Reshaping a minibinder against a cyanobacterial acetyltransferase

The starting design is an 82-residue helical minibinder that lays its fourth helix along a largely aromatic surface of a GCN5-related N-acetyltransferase from Cyanobacteriota, with its second and third helices making flanking contacts. Every structure and binding outcome here is computed by a model, and none is measured.

Target sequence: MTEWLEGYRLDRGSGGTKERDRLLDFMQQTYAELFPGGEFSYLENAIARFFSPETPLWWVQKSDETHWNPVAGLWLGSAIDQGTGARQAHILLLYVMPDHRRKGIGEALVRYAETWAKSRGDRQIGLQVFETNLPALGLYRTLGYETQSRWMTKSIDPAE

Starting binder: MDREKLKELKKLMLEALDRKDEAAALQYFKQMFVLVKADGGKDDEGYEIFKSANKEAIKKIDNPQFGMQMIQMIAMISKMRR

Co-folded model of the target and the binder:
């Protein structure tokens, strides 16, 4: 039996308290990297609201690890395509700890998410990513993802 | 900062959530974001209205995609306020 990715294993989460704490930690690290110095106190409430058996978790650990010590995580859920009304898969979080990046974990997680979506009959999988998150944009484009929309704004001085 | 417009948008957003129209609710929240972003989030009262809208919306929104979008908009403003 071959490993999911050499040196790593992928495990389905049970959603227990330890796992929700780790999810919060990964989300906080993601947001801290994207918005240094920003406020993220409401992330715990979002997890409490949205986490359910319908939004499964997967964890990546080194194959030789004997204690629960994930180095990456994948949180999946559903979204509704506003144009068609169809259900689609949605990547709520994909985080890889810095020391484990550039080893194929991110790509392997995205491909797993696609397999999960296919297995439930979804015809699309989506996510949202900030334009400043260049590594994530590069990964998704390499895997065939296409931009569906951009939300663009310009500040205008109202003092006329 | 047009604080009265922010309060009106928050009311409309919550009314949309009460009728289960989450797409409309997100659009109202986006309009609030544009108003708050316009001054870099420097108006403390306006920012608090925006945060309270997010806090209330999270309790009612069922679609995680929309909930996460709202959180991301708060994170952007909080960084701008530094």
């Amino acid at each position: 039996m071959t490993e999911w990715l050499e040196g790593y294993r992928l495990d389905r989460g049970s959603g227990g308290t330890k796992e929700r704490d780790r999810l919060l930690d990964f989300m906080q690290q993601t947001y801290a990297e994207l918005f240094p110095g920003g406020e993220f106190s409401y992330l715990e409430n979002a997890i409490a609201r949205f986490f359910s058996p319908e939004t499964p978790l997967w964890w990546v650990q080194k194959s030789d690890e004997t204690h629960w010590n994930p180095v990456a995580g994948l949180w999946l859920g559903s979204a509704i395509d506003q144009g068609t009304g169809a259900r689609q898969a949605h990547i709520l979080l994909l985080y890889v700890m810095p020391d484990h990046r550039r080893k194929g974990i991110g790509e392997a997680l995205v491909r797993y998410a696609e397999t999960w979506a296919k297995s439930r009959g979804d015809r699309q999988i989506g996510l949202q990513v900030f334009e400043t998150n260049l590594p994530a944009l590069g990964l998704y484009r390499t895997l065939g993802y296409e931009t569906q929309s951009r939300w663009m704004t310009k500040s205008i001085d109202p003092a006329e | 900062m047009d604080r009265e417009k922010l309060k009106e948008l928050k009311k409309l957003m919550l009314e949309a959530l009460d009728r289960k129209d989450e797409a409309a609710a997100l659009q109202y929240f986006k309009q609030m974001f544009v108003l708050v972003k316009a001054d870099g989030g420097k108006d403390d009262e306006g920012y608090e209205i925006f945060k309270s809208a997010n806090k209330e919306a999270i309790k009612k929104i069922d679609n995680p995609q929309f909930g996460m979008q709202m959180i991301q908009m708060i994170a952007m403003i909080s960084k701008m306020r530094r």

Each step makes a few swaps in the best design so far and is compared with it. Swapped residues always belong to the binder.

Step 1 puts tryptophan in place of Asn63 and glutamate in place of Pro64. On this prediction, binding would be far weaker. The model finds no reliable placement for the binder. Pro64, at the start of helix 4, had rested on the target's Phe50 and Leu92, a greasy patch that probably suits a charge poorly, though the bulky tryptophan may share the blame.

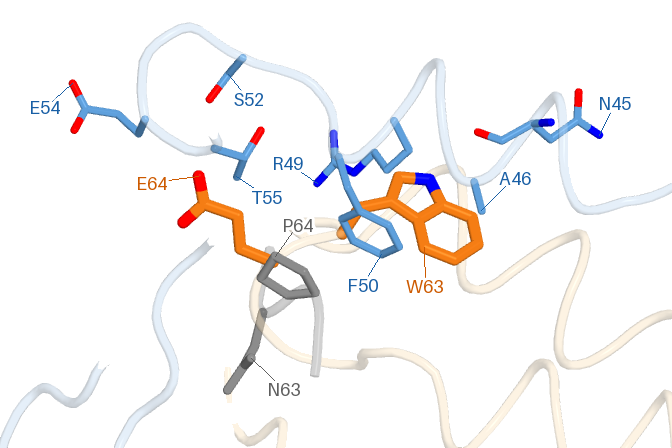
Tryptophan at 63 and glutamate at 64, overlaid on the earlier pose near the target's Arg49 and Phe50, with old side chains gray, new ones orange and target residues blue. Throughout, dashed lines are the polar contacts of just the one model drawn; the text counts only contacts that most of the models share.

Step 2 puts glutamate in place of Asn63 and glutamine in place of Lys79. This variant is predicted to be a stronger binder. Loop residue Asn63 had only grazed the target, whereas Glu63 lies against the target's Ile80 and hydrogen-bonds to its backbone. Gln79, in helix 4, keeps lysine's contact with the target's Phe35 and Pro36 and adds a hydrogen bond to the Pro36 backbone. Either could help, and both are carried forward.

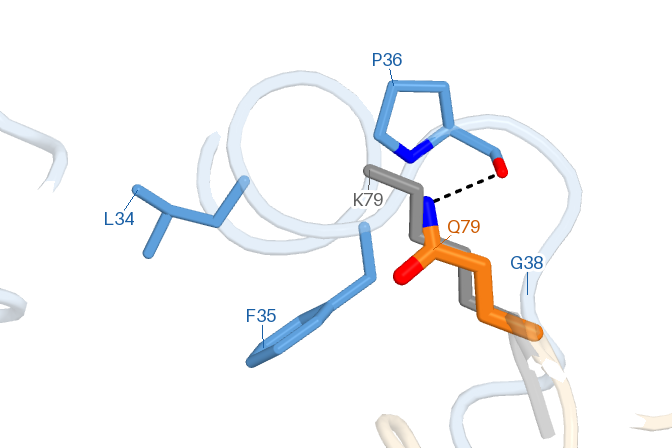
Glutamine in place of Lys79, beside the target's Phe35 and Pro36.

Step 3 tries tyrosine in place of Lys37 and methionine in place of Gln79. Modelled engagement of the target wanes. Tyr37, in helix 2, touches the target's Thr153 without lysine's hydrogen bond, and methionine's side chain cannot donate one to the target's Pro36. Packing alone seems a poor substitute.

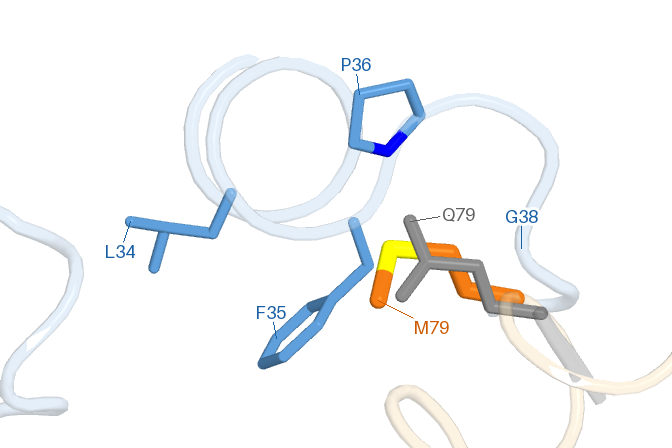
Methionine in place of Gln79, near the target's Phe35 and Pro36.

Step 4 brings valine in place of Ala23 and aspartate in place of Glu63. At first pass, the pair looks neutral for predicted binding. Position 23 remains at the fringe, by the target's Gln82. The shorter aspartate loses its hold on the target's Ile80, which suggests that contact is dispensable. Neither swap is kept.

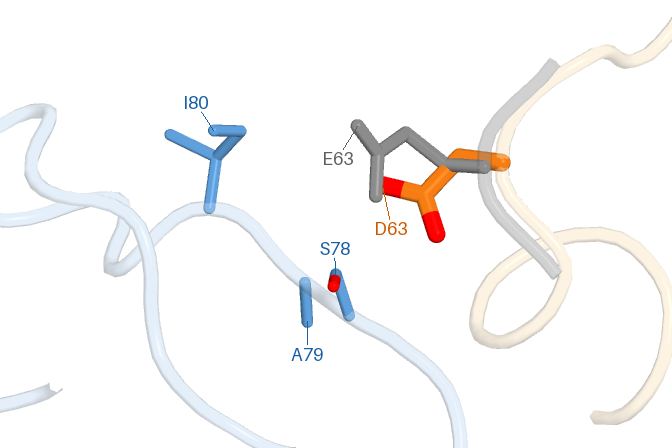
Aspartate in place of Glu63, beside the target's Ser78, Ala79 and Ile80.

Step 5 uses glutamate in place of Ile61 and glutamine in place of Arg82. The prediction is for much weaker binding. No dependable pose emerges. Ile61, in the loop before helix 4, had covered the target's Phe50, while Arg82 had touched the target's Gly37. A charge against the aromatic ring is the likelier problem, though the swaps are not separated.

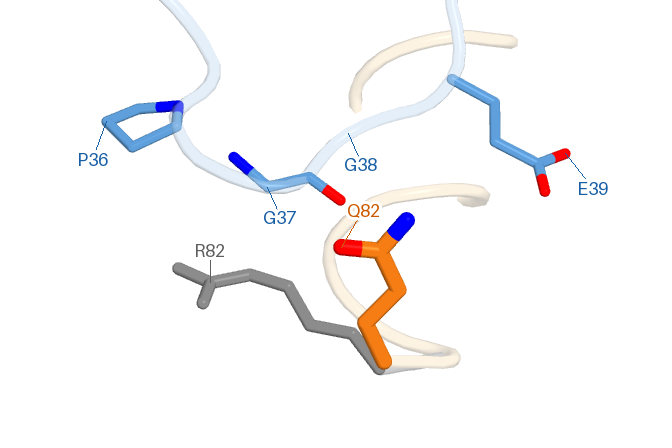
Glutamine in place of Arg82, overlaid on the earlier pose near the target's Gly37.

Step 6 puts lysine in place of both Glu63 and Pro64. The variant is expected to be a far weaker binder. Again the model cannot settle on a pose. Both charges have now fared badly at 64, each alongside a swap at 63, hinting that the target's Phe50 and Leu92 prefer a compact, nonpolar neighbor.

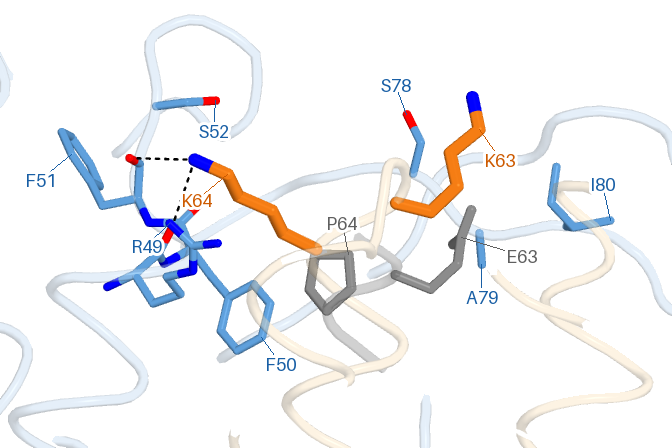
Lysines at 63 and 64, with the target's Arg49, Phe50 and Ile80.

Step 7 combines leucine in place of Lys51, aspartate in place of Lys59 and asparagine in place of Glu63. Computed engagement falls. In helix 3, Leu51 finds no lasting partner, and the backbone hydrogen bonds from binder positions 59 and 60 to the target's Arg49 disappear. Asn63 lets go of the target's Ile80, but step 4 tolerated that, so suspicion leans toward the helix 3 swaps.

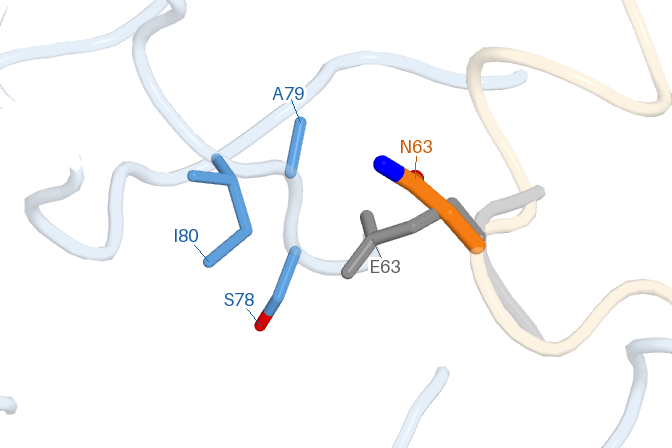
Asparagine in place of Glu63, near the target's Ser78, Ala79 and Ile80.

Step 8 sets lysine in place of both Gln65 and Gln72, in helix 4. Predicted binding seems about the same. Lys65 still lies on the target's Ala79 and His90, and Lys72 on its Tyr31 and Phe130, although a hydrogen bond to Tyr31 goes. Long, flexible side chains may be enough here. The swaps are not adopted.

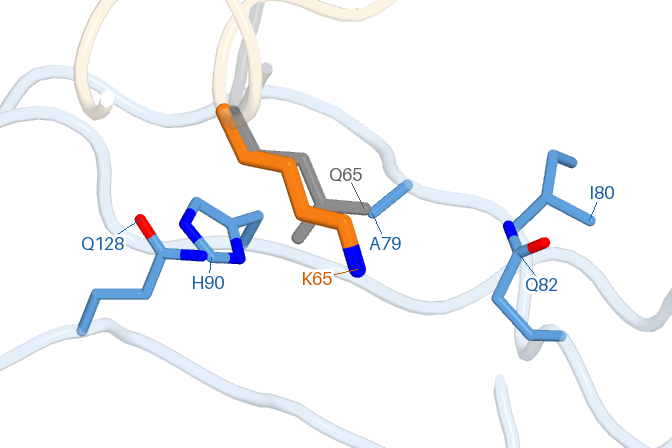
Lysine in place of Gln65, beside the target's Ala79 and His90.

Step 9 has methionine in place of Lys30 and lysine in place of Gln79. By this prediction, binding would weaken greatly. Met30, in helix 2, still leans on the target's Trp151 but lacks a positive charge, which aromatic rings often favor. Lys79 gives up the hydrogen bond to the target's Pro36. These modest contact changes do not fully explain so large a drop.

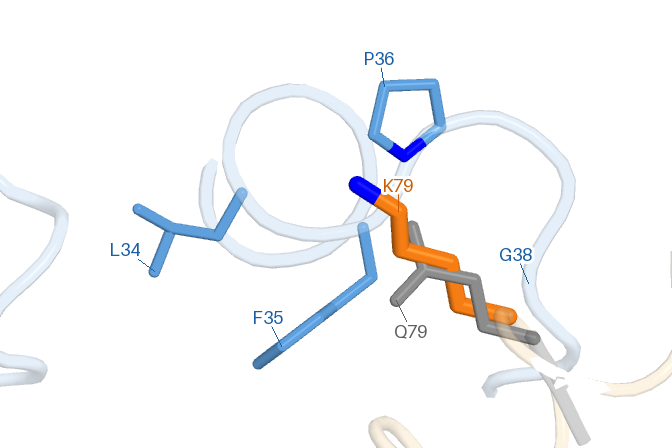
Lysine in place of Gln79, next to the target's Phe35 and Pro36.

Step 10 tests tyrosine in place of Gln65 and methionine in place of Gln79. The model rates this a weaker binder. Tyr65 leaves the target's Ala79 and hydrogen-bonds to its Gln128, while Met79 again lacks the bond to the target's Pro36. Binder positions 59 and 60 also lose their backbone bonds to the target's Arg49. A new hydrogen bond need not bring a net gain.

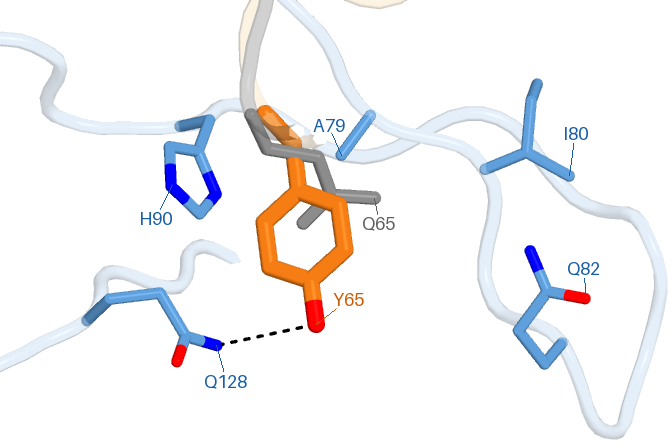
Tyrosine in place of Gln65, among the target's Ala79, His90 and Gln128.

Step 11 puts isoleucine in place of Lys30 and tyrosine in place of Met76. Predicted engagement slackens. Ile30 keeps contact with the target's Trp151, again without a charge. Met76, in helix 4, had spanned the target's Phe35 and Phe130, but the stiffer tyrosine reaches only Phe35. Either change could be responsible.

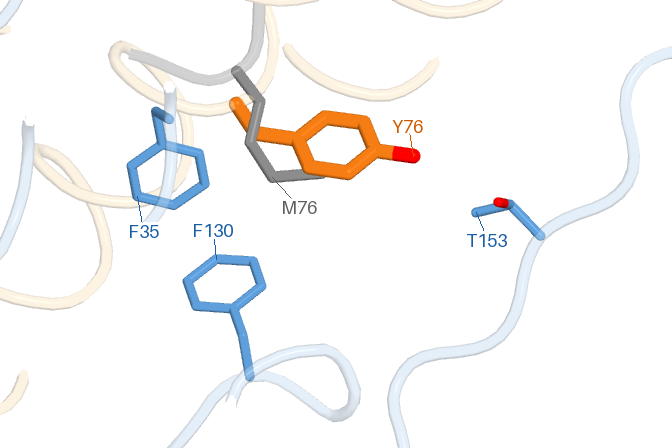
Tyrosine in place of Met76, with the target's Phe35, Phe130 and Thr153.

Step 12 introduces tyrosine in place of both Lys55 and Asp62. A first look suggests serious harm to predicted binding. The binder has no trustworthy pose. Lys55, in helix 3, had touched the target's Tyr42, and loop residue Asp62 had formed a salt bridge with the target's Arg49. Tyrosine cannot supply that charge pair, a plausible cause.

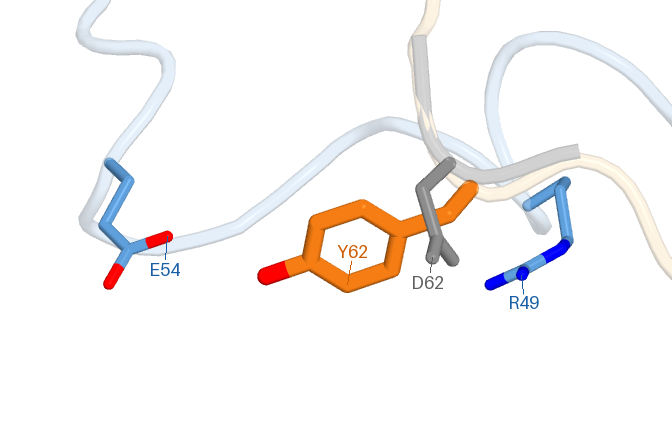
Tyrosine in place of Asp62, near the target's Arg49 and Glu54.

Step 13 takes tyrosine in place of Asn54 and methionine in place of Ile61. On this prediction, binding would be stronger. Asn54, in helix 3, had met only the target's Tyr42. The longer Tyr54 also lies against the target's Asn45 and hydrogen-bonds to the backbone of its Tyr42 and Ala46. Met61 preserves the contacts with the target's Arg49 and Phe50. Tyrosine is the likelier contributor, and both swaps go forward.

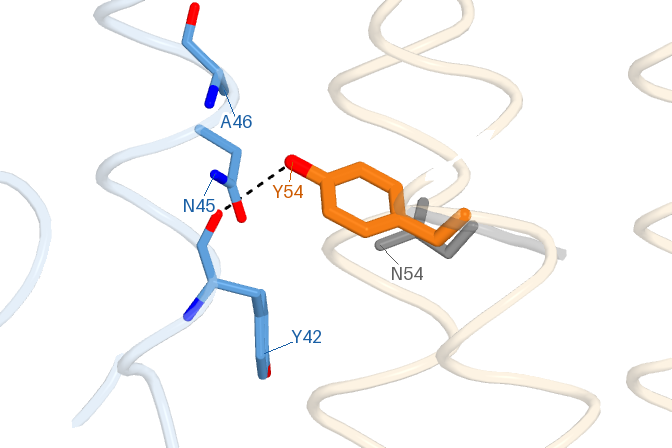
Tyrosine in place of Asn54, with the target's Tyr42, Asn45 and Ala46.

Step 14 combines glutamine in place of Ala23, arginine in place of Lys30 and tyrosine in place of Lys55. The result is predicted to be a stronger binder. Gln23 stays peripheral, and Arg30 keeps a positive charge by the target's Trp151. Lys55 had by now lost any regular contact, whereas Tyr55 rests on the target's Tyr42 and Asn45. That added surface may explain the gain, and it points to the Asp62 swap as the trouble in step 12. All three are kept.

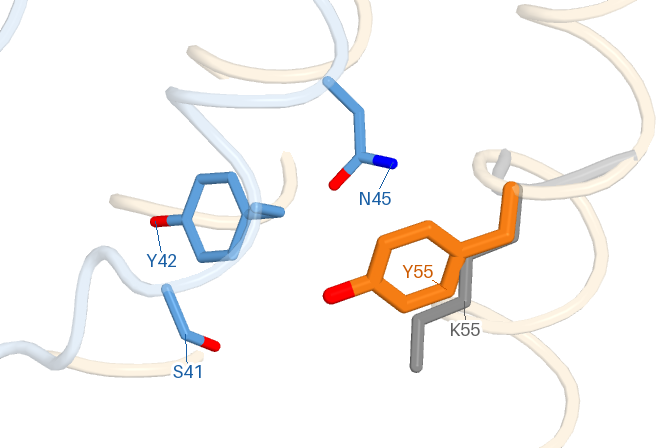
Tyrosine in place of Lys55, beside the target's Tyr42 and Asn45.

Step 15 tries phenylalanine in place of Tyr47 and histidine in place of Gln65. Modelled engagement declines. Without its hydroxyl, position 47 in helix 3 cannot hydrogen-bond to the target's Glu39, and the binder's Lys51 loses its salt bridge to the same residue. His65 keeps glutamine's partners, so the loss around Glu39 is the more visible explanation.

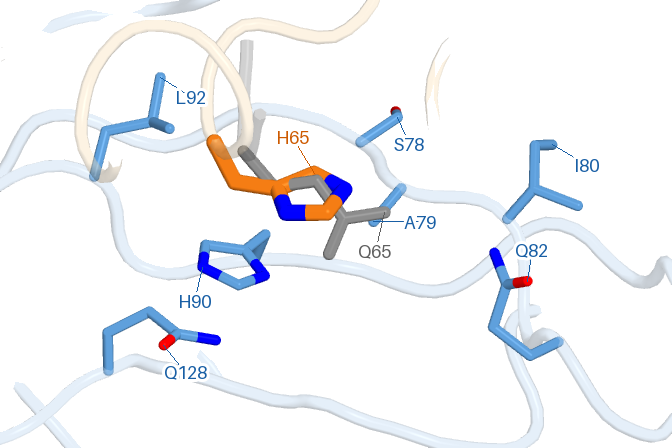
Histidine in place of Gln65, near the target's Ala79 and His90.

Step 16 puts leucine in place of Ile58 and glutamate in place of Asp62. The pair appears to make little difference to predicted binding. Leu58, in helix 3, trades the target's Ala46 for Asn45 but stays on its Arg49 and Phe50, and Glu62 retains the salt bridge to Arg49. Similar chemistry seems to do the same job, and the best design so far stands.

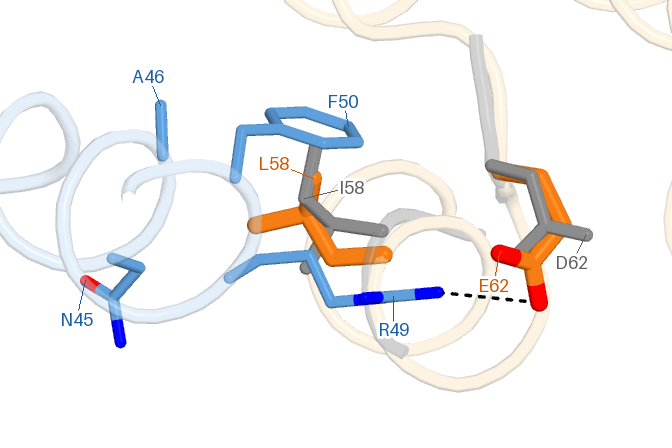
Leucine at 58 and glutamate at 62, with the target's Asn45, Ala46, Arg49 and Phe50.

Step 17 brings phenylalanine in place of Ile58, methionine in place of Gln69 and serine in place of Gln79. The model expects far weaker binding. Phe58 spreads onto the target's Asn45 while the binder's Tyr54 loses its contacts with Asn45 and the Ala46 backbone, suggesting crowding. Met69, in helix 4, forfeits a hydrogen bond to the target's Gln128. Ser79 hydrogen-bonds to the target's Pro36 but no longer packs against it. The damage cannot be pinned on one swap.

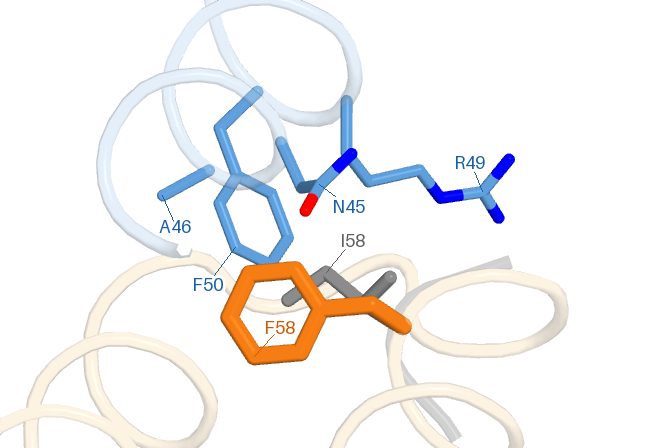
Phenylalanine in place of Ile58, among the target's Asn45, Ala46, Arg49 and Phe50.

Step 18 uses tyrosine in place of Met61 and arginine in place of Gln79. This variant is a weaker binder in the model. Tyr61 only brushes the target's Phe50 and loses the backbone bond to its Arg49, perhaps because the ring fits poorly. Arg79 keeps glutamine's contacts with the target's Phe35 and Pro36, so the contacts reveal no cost there.

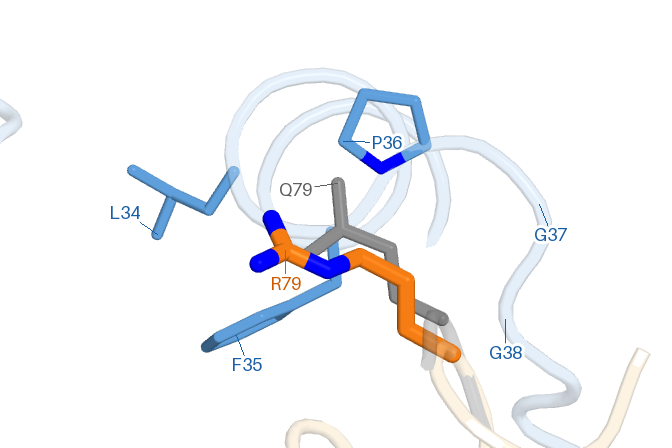
Arginine in place of Gln79, beside the target's Phe35 and Pro36.

The best design overall comes from step 14 and is predicted to bind far better than the start, with a confidently modelled interface. It carries Gln23, Arg30, Tyr54, Tyr55, Met61, Glu63 and Gln79, although the hydrogen bonds first seen for Glu63 and Gln79 do not persist in it.

Final binder: MDREKLKELKKLMLEALDRKDEQAALQYFRQMFVLVKADGGKDDEGYEIFKSAYYEAIKKMDEPQFGMQMIQMIAMISQMRR

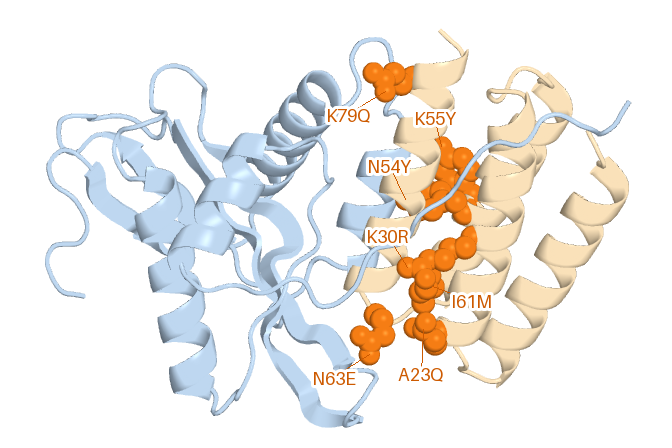
The final complex, with the target pale blue, the binder pale orange and the side chains that differ from the start as orange spheres.

The predictions favor a largely nonpolar core on helix 4, where the binder's Pro64, Met68, Ile71, Ala75 and Met76 cover the target's Phe50, Leu92, Met27, Tyr31, Phe35 and Phe130. Beside it, they favor tyrosines at binder positions 54 and 55 against the target's Tyr42 and Asn45, and medium-sized nonpolar side chains without rings at 58 and 61 over its Phe50.

Around that core, the favored designs keep an acid at 62 for the target's Arg49, Tyr47 and Lys51 for its Glu39, Lys37 for its Thr153, Gln69 for its Gln128, a positive charge at 30 by its Trp151, and glutamine at 79 by its Phe35 and Pro36. Since swaps always came in groups, these preferences are inferences. On the same evidence, the predictions argue against charges at 61 or 64, aromatic rings at 58, 61, 62, 65 or 76, and trading the polar partners at the rim for purely greasy ones.